# Maturing a nanobody against a DUF3572 domain-containing protein, one step at a time

The target is a DUF3572 domain-containing protein from Erythrobacteraceae.

Target sequence: MLFSLVTCGYLTIRNQGKDSVYVASEQAGALALAALGWILSDERRAQRFLDLTGLSPDGLRAAIGEASTHRAVFEFLESHEPDLIAAAEAQGVPPETLIRAGQELSR

Starting nanobody, numbered straight along the chain: QVQLQESGGGLVQPGGSLRLSCAASGSTSGVLYMGWYRQPPGKQREWVATIVSEGLKFYADSVKGRFAISRDNAKNTVYLQMNDLKPEDTAVYYCNAVGLSGMSWGQGTQVTVSS

Here is the predicted structure of the unmutated complex.
Amino acid sequence: MLFSLVTCGYLTIRNQGKDSVYVASEQAGALALAALGWILSDERRAQRFLDLTGLSPDGLRAAIGEASTHRAVFEFLESHEPDLIAAAEAQGVPPETLIRAGQELSR
Amino acid sequence: QVQLQESGGGLVQPGGSLRLSCAASGSTSGVLYMGWYRQPPGKQREWVATIVSEGLKFYADSVKGRFAISRDNAKNTVYLQMNDLKPEDTAVYYCNAVGLSGMSWGQGTQVTVSS
Repeated sequence: MLFSLVTCGYLTIRNQGKDSVYVASEQAGALALAALGWILSDERRAQRFLDLTGLSPDGLRAAIGEASTHRAVFEFLESHEPDLIAAAEAQGVPPETLIRAGQELSR
Repeated sequence: QVQLQESGGGLVQPGGSLRLSCAASGSTSGVLYMGWYRQPPGKQREWVATIVSEGLKFYADSVKGRFAISRDNAKNTVYLQMNDLKPEDTAVYYCNAVGLSGMSWGQGTQVTVSS
């Protein structure tokens, strides 16, 4: 799997029958947190994210490291293409990179 | 609003080390995580490392094993310890903080790795 600007320089470790999911998952988490920063930069968008996930502000802080939270970031963006495009542009990556990151966290 | 001040950049030889600091001030209670990005000459800004807590840190592959991100909660300061520096690490390094009110950035500190 090829990496974006945010994932630039990631090296994968392959073994028989497995791709480097560990490296891809760490990169996907970093991409999710960058995209979450974009989500949180607009008050209405941030509130919609919290509403859809059922998280309070303190709940988000407590769950920030969980894969389910990172997955929810990508699901939020993929449900509205203009947001996906804007979040990707804010990170300097193609939207396909965010889609792949979400797919990696869903494996 | 969170204000970020980077320091610790400079000129260093290949193989050398530097420690960058990012002091956060203002409304820091809303900060969720902090990180470092860098912009090499003529290139776009790229992610380097992120710290959520001392037990949850992320690194770009190009720096993993050489760089270490850490946090001093008493000083509201995040550090980037950069070891085994290489010419390709030459860049302006930016600290950022992400919180419920969005993202904040520092003004950057120059790191130059040259023989």

The structures and outcomes below are all computed: each step reports a predicted change in binding, and nothing here was measured.

## The CDR loops over the target's helices

**Step 1** combined G30Q/V31Q/V52W/L100F. Should the binder carry these swaps, its affinity for the target was predicted to fall, and by a large margin. In the baseline, V31 in CDR1 made a hydrogen bond to the target's R61 through its backbone, while L100 in CDR3 rested its side chain against the target's P57. G30 and V52 were only marginal neighbours, of R61 and of L33 and I64 respectively. With all four swaps in place, the model found no trustworthy placement for the binder, so the new side chains cannot be assigned contacts. Phenylalanine is bulkier than leucine, and may have suited the space beside P57 less well, but the step does not isolate it. The starting design remained the baseline.

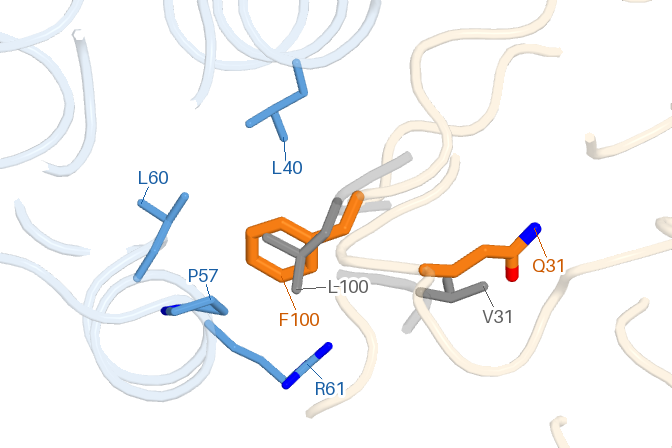
Close-up of L100F and V31Q near the target's L40, P57, L60 and R61, with the old side chains in gray, the new ones in orange and the target's residues in blue. These views use one predicted model apiece and draw its polar contacts as dashes; the text goes by what most predictions agree on, which may be fewer bonds.

**Step 2** combined V31M/F58P/V98A/L100V. Next to the baseline, this variant was predicted to bind the target far worse. F58, in CDR2, had packed against the target's E26, A30 and L33; V98, in CDR3, had sat on G37; and L100 had covered P57. Once more the modelled complex had no reliable arrangement, so what replaced those contacts is unknown. V98A and L100V both shorten a nonpolar side chain, and the loss of greasy surface is a plausible contributor. The swaps were tested only together, so none can be singled out. The baseline did not change.

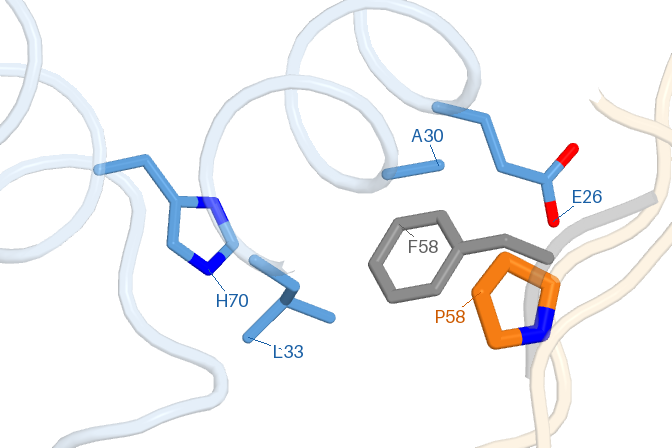
Close-up of F58P near the target's E26, A30, L33 and H70.

## The CDR3 tip around L40 and P57

**Step 3** combined G30S/G99M/L100I/S101G. Predicted affinity for the target after these swaps: improved. The clearest differences were in CDR3. L100 had packed on the target's P57 alone, whereas I100 packed on L40, P57 and L60. S101 had made only slight contact with L40; G101 formed a backbone-to-backbone hydrogen bond with it. Nearby, V98 now also packed on L40, and M103 on S41. S30 and M99 touched the target as lightly as the glycines they replaced.

Isoleucine is as nonpolar as leucine but differently branched, and that shape may fill this greasy patch better. The gain still belongs to the group, not to I100 alone. All four swaps were carried into the new baseline.

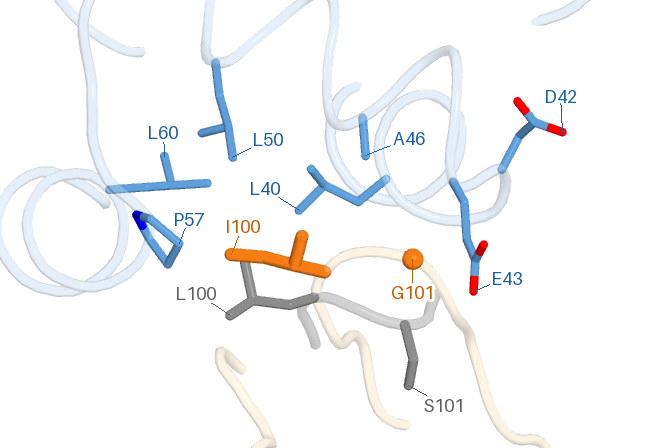
Close-up of L100I and S101G near the target's L40, D42, E43, A46, L50, P57 and L60.

## CDR2 position 58 beside A30 and L33

**Step 4** was a single swap, F58K. Under this variant, interaction with the target was predicted to be favoured, a plain gain that can be credited to the swap itself. The contact list did not grow. F58 had packed on the target's E26, G29, A30 and L33; K58 kept only A30 and L33, and the binder's Y33 lost its packing on L33. The gain therefore has to come from something other than more packing. Lysine is positively charged and the nearby E26 is negatively charged, so a general electrostatic attraction is a reasonable inference, although no direct salt bridge between them was modelled. K58 joined the baseline.

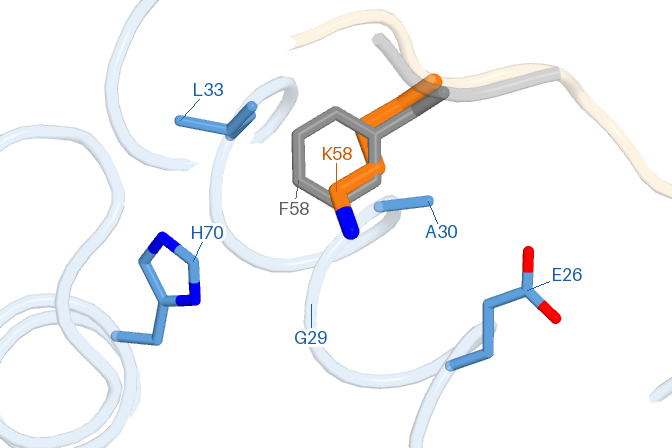
Close-up of F58K near the target's E26, G29, A30, L33 and H70.

## CDR1 between R61 and L33

**Step 5** was V31I. This variant showed essentially unchanged predicted binding. Before and after, residue 31 made its hydrogen bond to the target's R61 through its backbone. Isoleucine is only slightly larger than valine and equally nonpolar, so the swap probably left the part that matters alone. V31 stayed in the baseline.

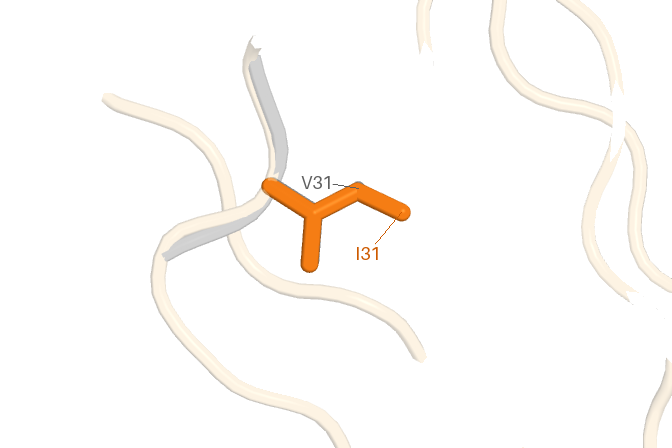
Close-up of V31I, with no target residue close enough to be drawn.

**Step 6** paired Y33N/G102D. Should the binder carry both, its affinity for the target was predicted to fall. The side chain of Y33 had formed hydrogen bonds to the backbone of the target's L33 and G37 while packing on L36 and I64. N33 was left with only light contact to L33 and I64. D102 kept the backbone-to-backbone hydrogen bond that G102 had made with L40. T50 and V52 gained packing on the target's L33, but S29 lost its backbone hydrogen bond to R61.

Asparagine is shorter than tyrosine and has no aromatic ring, which probably explains the thinner contact at position 33. How much D102 added to the loss cannot be told. The baseline kept Y33 and G102.

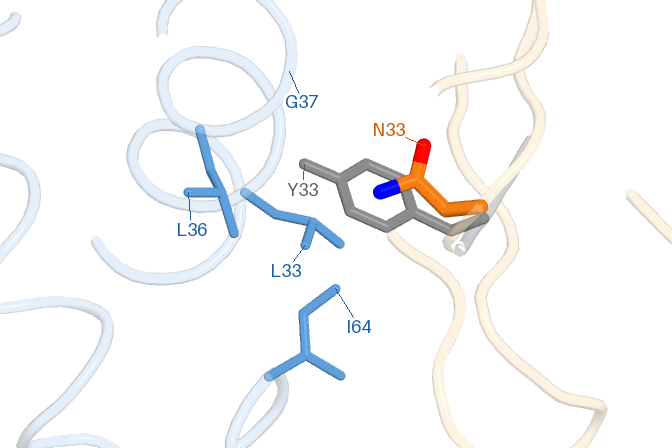
Close-up of Y33N near the target's L33, L36, G37 and I64.

**Step 7** paired L32K/G101D. Next to the baseline, this variant was predicted to bind the target far worse. L32 had packed on the target's R61 and I64, and G101 had held its backbone-to-backbone hydrogen bond with L40. The modelled variant had no dependable docked position, so neither replacement can be given contacts. Both swaps place a charge near a like charge: K32 near R61, and D101 near the acidic D42 and E43. Repulsion is a fair inference, though the two effects cannot be separated. Neither swap was kept.

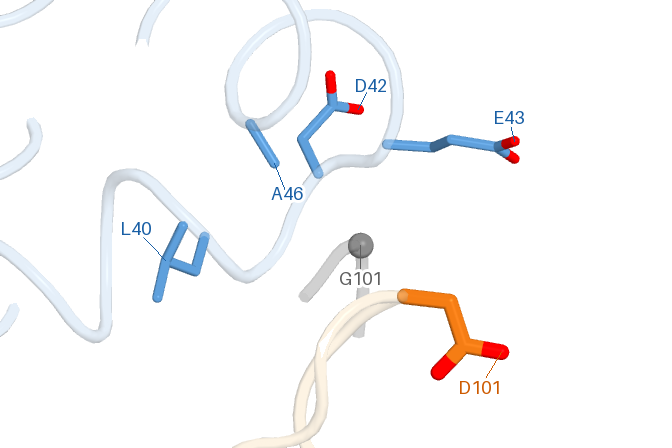
Close-up of G101D near the target's L40, D42, E43 and A46, with the variant laid onto the earlier design's pose.

## The rim: positions 29 and 59

**Step 8** was Y59R. Predicted affinity for the target after this swap: about the same. Y59, at the edge of CDR2, had only grazed the target's A30, and R59 made no lasting contact. With so little interaction to lose, a large change in side chain may have had little to act on. Y59 stayed.

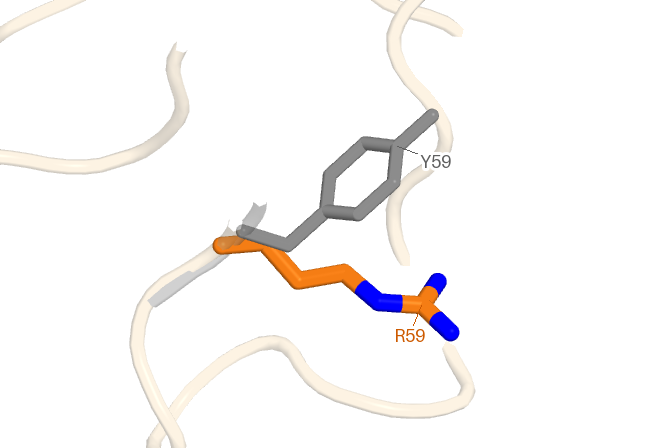
Close-up of Y59R, with no target residue close enough to be drawn.

**Step 9** paired S29R/Y59F. Under this variant, interaction with the target was predicted to be largely unaffected. R29 preserved the backbone hydrogen bond that S29 had made to the target's R61, while F59 lost the faint touch Y59 had made on A30. Because the bond at position 29 comes from the backbone, it could survive even a switch to a long, charged side chain. The baseline was left as it was.

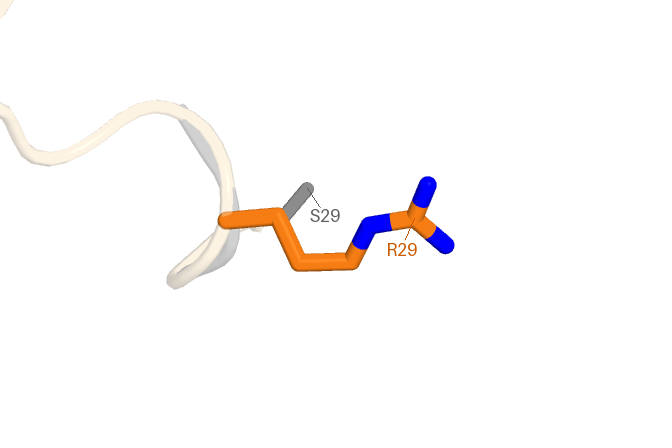
Close-up of S29R, with no target residue close enough to be drawn.

## CDR3 and its neighbours

**Step 10** combined S29T/L56M/I100M/G102T. This variant showed far poorer predicted binding. The contacts do not explain the size of the drop. T29 kept the backbone hydrogen bond to the target's R61, and T102 kept the one to L40's backbone. M56 packed on G65, which L56 had only brushed. At position 100, isoleucine had packed on P57 and L60; methionine packed on L40, L50 and P57, exchanging some partners without obviously losing ground. No single swap can be blamed, and all were dropped.

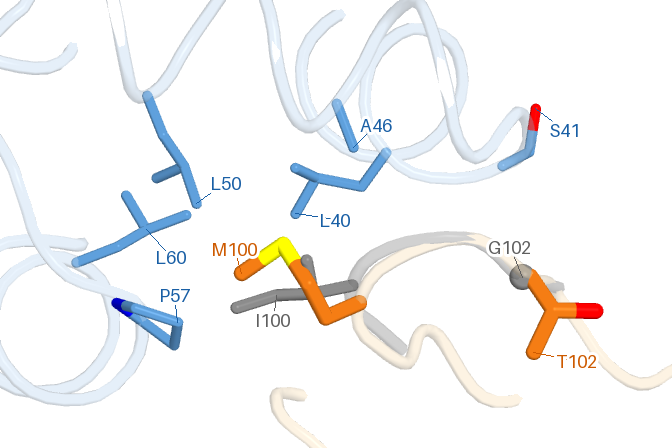
Close-up of I100M and G102T near the target's L40, S41, A46, L50, P57 and L60.

**Step 11** combined S30N/K58P/Y59S/V98I. Should the binder carry these swaps, its affinity for the target was predicted to fall. Most contacts looked alike: P58 still packed on the target's A30 and L33, I98 still packed on G37 and L40, and N30 touched R61 as lightly as S30 had. S59 lost the weak contact with A30, while V52 and L56 gained packing on L33. K58P does remove a positive charge from the neighbourhood of E26, which may have contributed, but the grouped swaps leave that unproven. The baseline kept K58 and V98.

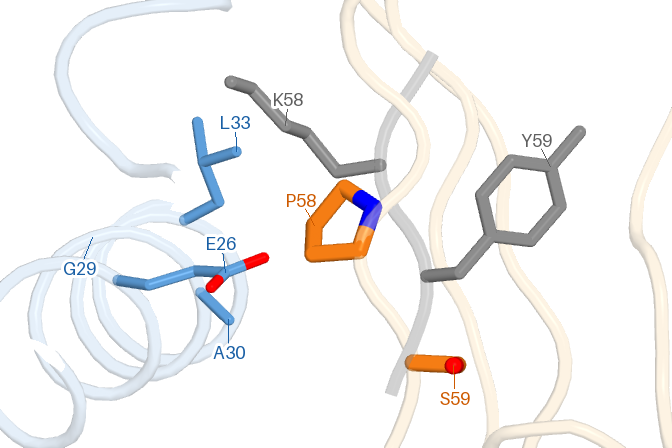
Close-up of K58P and Y59S near the target's E26, G29, A30 and L33.

**Step 12** paired V98L/G102R. Next to the baseline, this variant was predicted to bind the target better. L98 packed on the same target residues as V98, G37 and L40, and R102 kept the backbone-to-backbone hydrogen bond with L40. Nearby, G101 gained a backbone-to-backbone hydrogen bond with E43, and Y33 packed on L33 instead of L36. Leucine is longer than valine and just as nonpolar, so it may cover the G37 and L40 surface more fully. The pair was not separated, so the credit is shared. Both swaps entered the baseline.

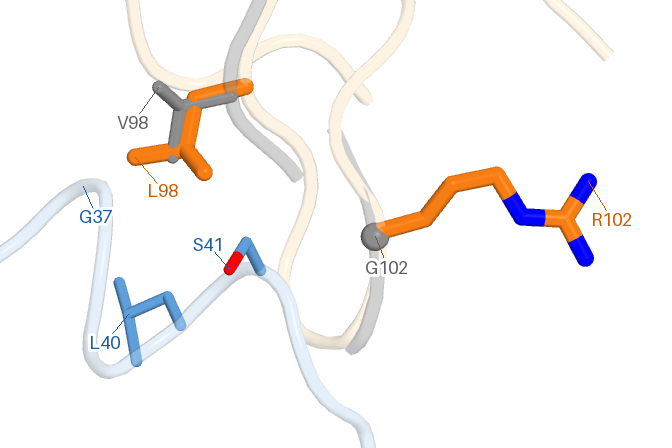
Close-up of V98L and G102R near the target's G37, L40 and S41.

**Step 13** combined V31D/Y59N/I100F/R102Q. Predicted affinity for the target after these swaps: strongly reduced. The baseline had V31's backbone bonded to the target's R61, I100 packed on P57 and L60, and R102's backbone bonded to that of L40; Y59 merely skimmed Q27 and A30. The variant could not be placed with confidence, so its own contacts are unknown. As in step 1, a bulky aromatic ring at position 100 may have fitted poorly, but again it came with other swaps. None was retained.

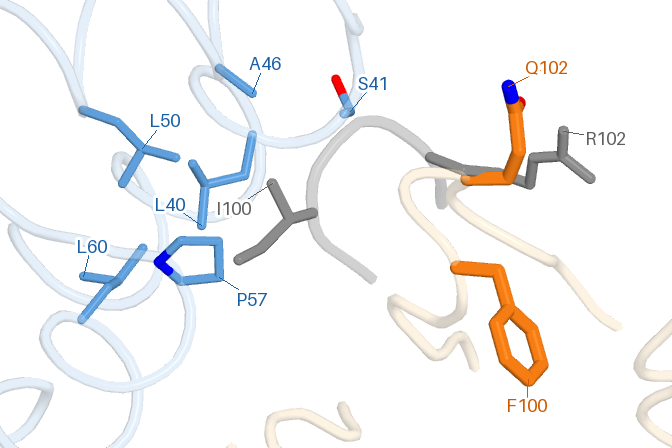
Close-up of I100F and R102Q near the target's L40, S41, A46, L50, P57 and L60, with the variant laid onto the earlier design's pose.

## The Y33 contact and the outer positions

**Step 14** combined S30N/V31M/Y33F/R102S. Under this variant, interaction with the target was predicted to be strongly disfavoured. Y33's side chain had made hydrogen bonds to the backbone of the target's L33 and G37; F33 packed on those same residues but made no such bonds. M31 and S102 preserved their backbone hydrogen bonds, to R61 and L40, and N30 stayed marginal. L32 even gained packing on I64, and L98 on S41. Phenylalanine lacks tyrosine's hydroxyl group, so the lost polar contact is the likeliest contributor, though not an isolated one. The baseline kept Y33.

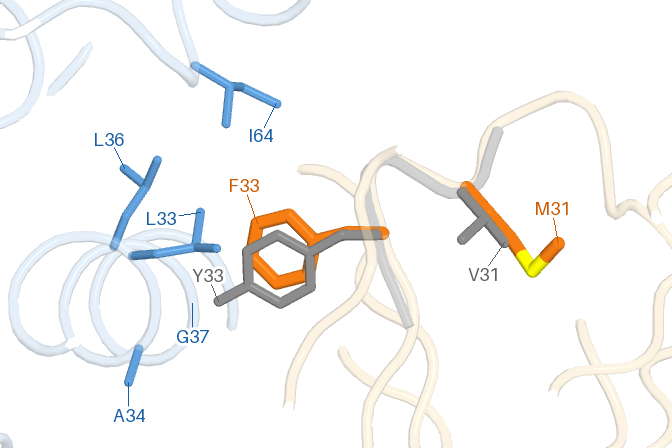
Close-up of Y33F and V31M near the target's L33, A34, L36, G37 and I64.

**Step 15** tried Y59R again, now on the improved baseline. This variant showed about the same predicted binding. Tyrosine and arginine alike made only light contact with the target's Q27 and A30, which fits the earlier result at this rim position. Y59 stayed.

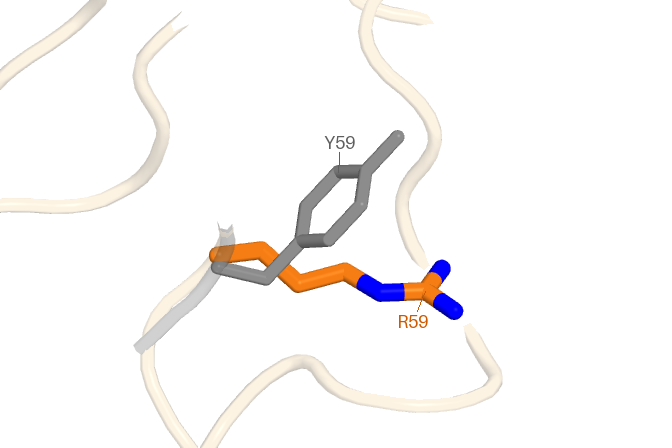
Close-up of Y59R, with no target residue close enough to be drawn.

**Step 16** paired S29A/R102S. Should the binder carry both, its affinity for the target was predicted to hold roughly steady. A29 brushed R61 just as S29 had, and S102 kept the backbone-to-backbone hydrogen bond with L40. The contact at 102 runs through the backbone, so the arginine side chain may not be essential there. The pair was not adopted.

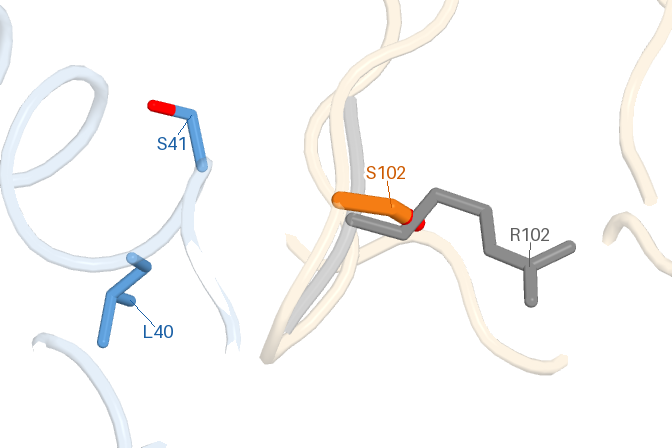
Close-up of R102S near the target's L40 and S41.

**Step 17** was K57R. Next to the baseline, this variant was predicted to bind the target about equally well. Neither side chain made a lasting contact, and both carry a positive charge, so little would be expected to change. K57 remained.

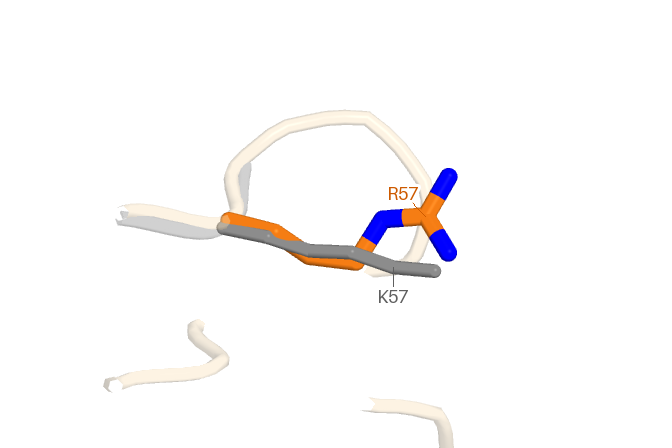
Close-up of K57R, with no target residue close enough to be drawn.

## The finished interface

The best design overall was the baseline set at step 12, carrying G30S/F58K/V98L/G99M/L100I/S101G/G102R. Its predicted binding was far better than that of the starting nanobody.

Final sequence: QVQLQESGGGLVQPGGSLRLSCAASGSTSSVLYMGWYRQPPGKQREWVATIVSEGLKKYADSVKGRFAISRDNAKNTVYLQMNDLKPEDTAVYYCNALMIGRMSWGQGTQVTVSS

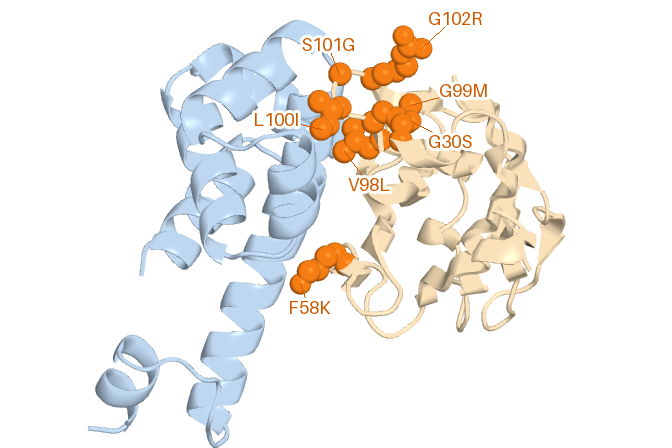
The whole final complex, with the target in pale blue, the binder in pale orange and the side chains that differ from the start as orange spheres.

## What this target wants from a binder

The predictions favor a nonpolar CDR3 tip. Position 100 faces the target's P57 and L60, and isoleucine is the best-supported choice; valine, phenylalanine and methionine appeared only in groups that fell sharply. Position 98 should also be nonpolar, to cover G37 and L40. Leucine is favored there, while alanine and isoleucine came in losing groups.

Keep tyrosine at 33, where ring and hydroxyl both have work to do against L33, G37 and I64. Keep a nonpolar residue at 32, beside R61 and I64; lysine there was part of a large predicted loss.

At 58, lysine has the cleanest support, having improved the prediction on its own. Avoid proline, which appeared in two losing groups. Glycine at 101 is favored for its backbone bonds to L40 and E43, and an acidic residue there is a risk. Position 102 also works through its backbone, so its side chain looks less decisive.

At 31, the backbone bond to R61 matters more clearly than the side chain: isoleucine matched valine, but glutamine, methionine and aspartate came only in failing groups. Positions 57 and 59 tolerated a swap to arginine and offer little obvious gain. Above all, a full contact list is not enough, since some variants kept most of their contacts and were still predicted to bind far worse.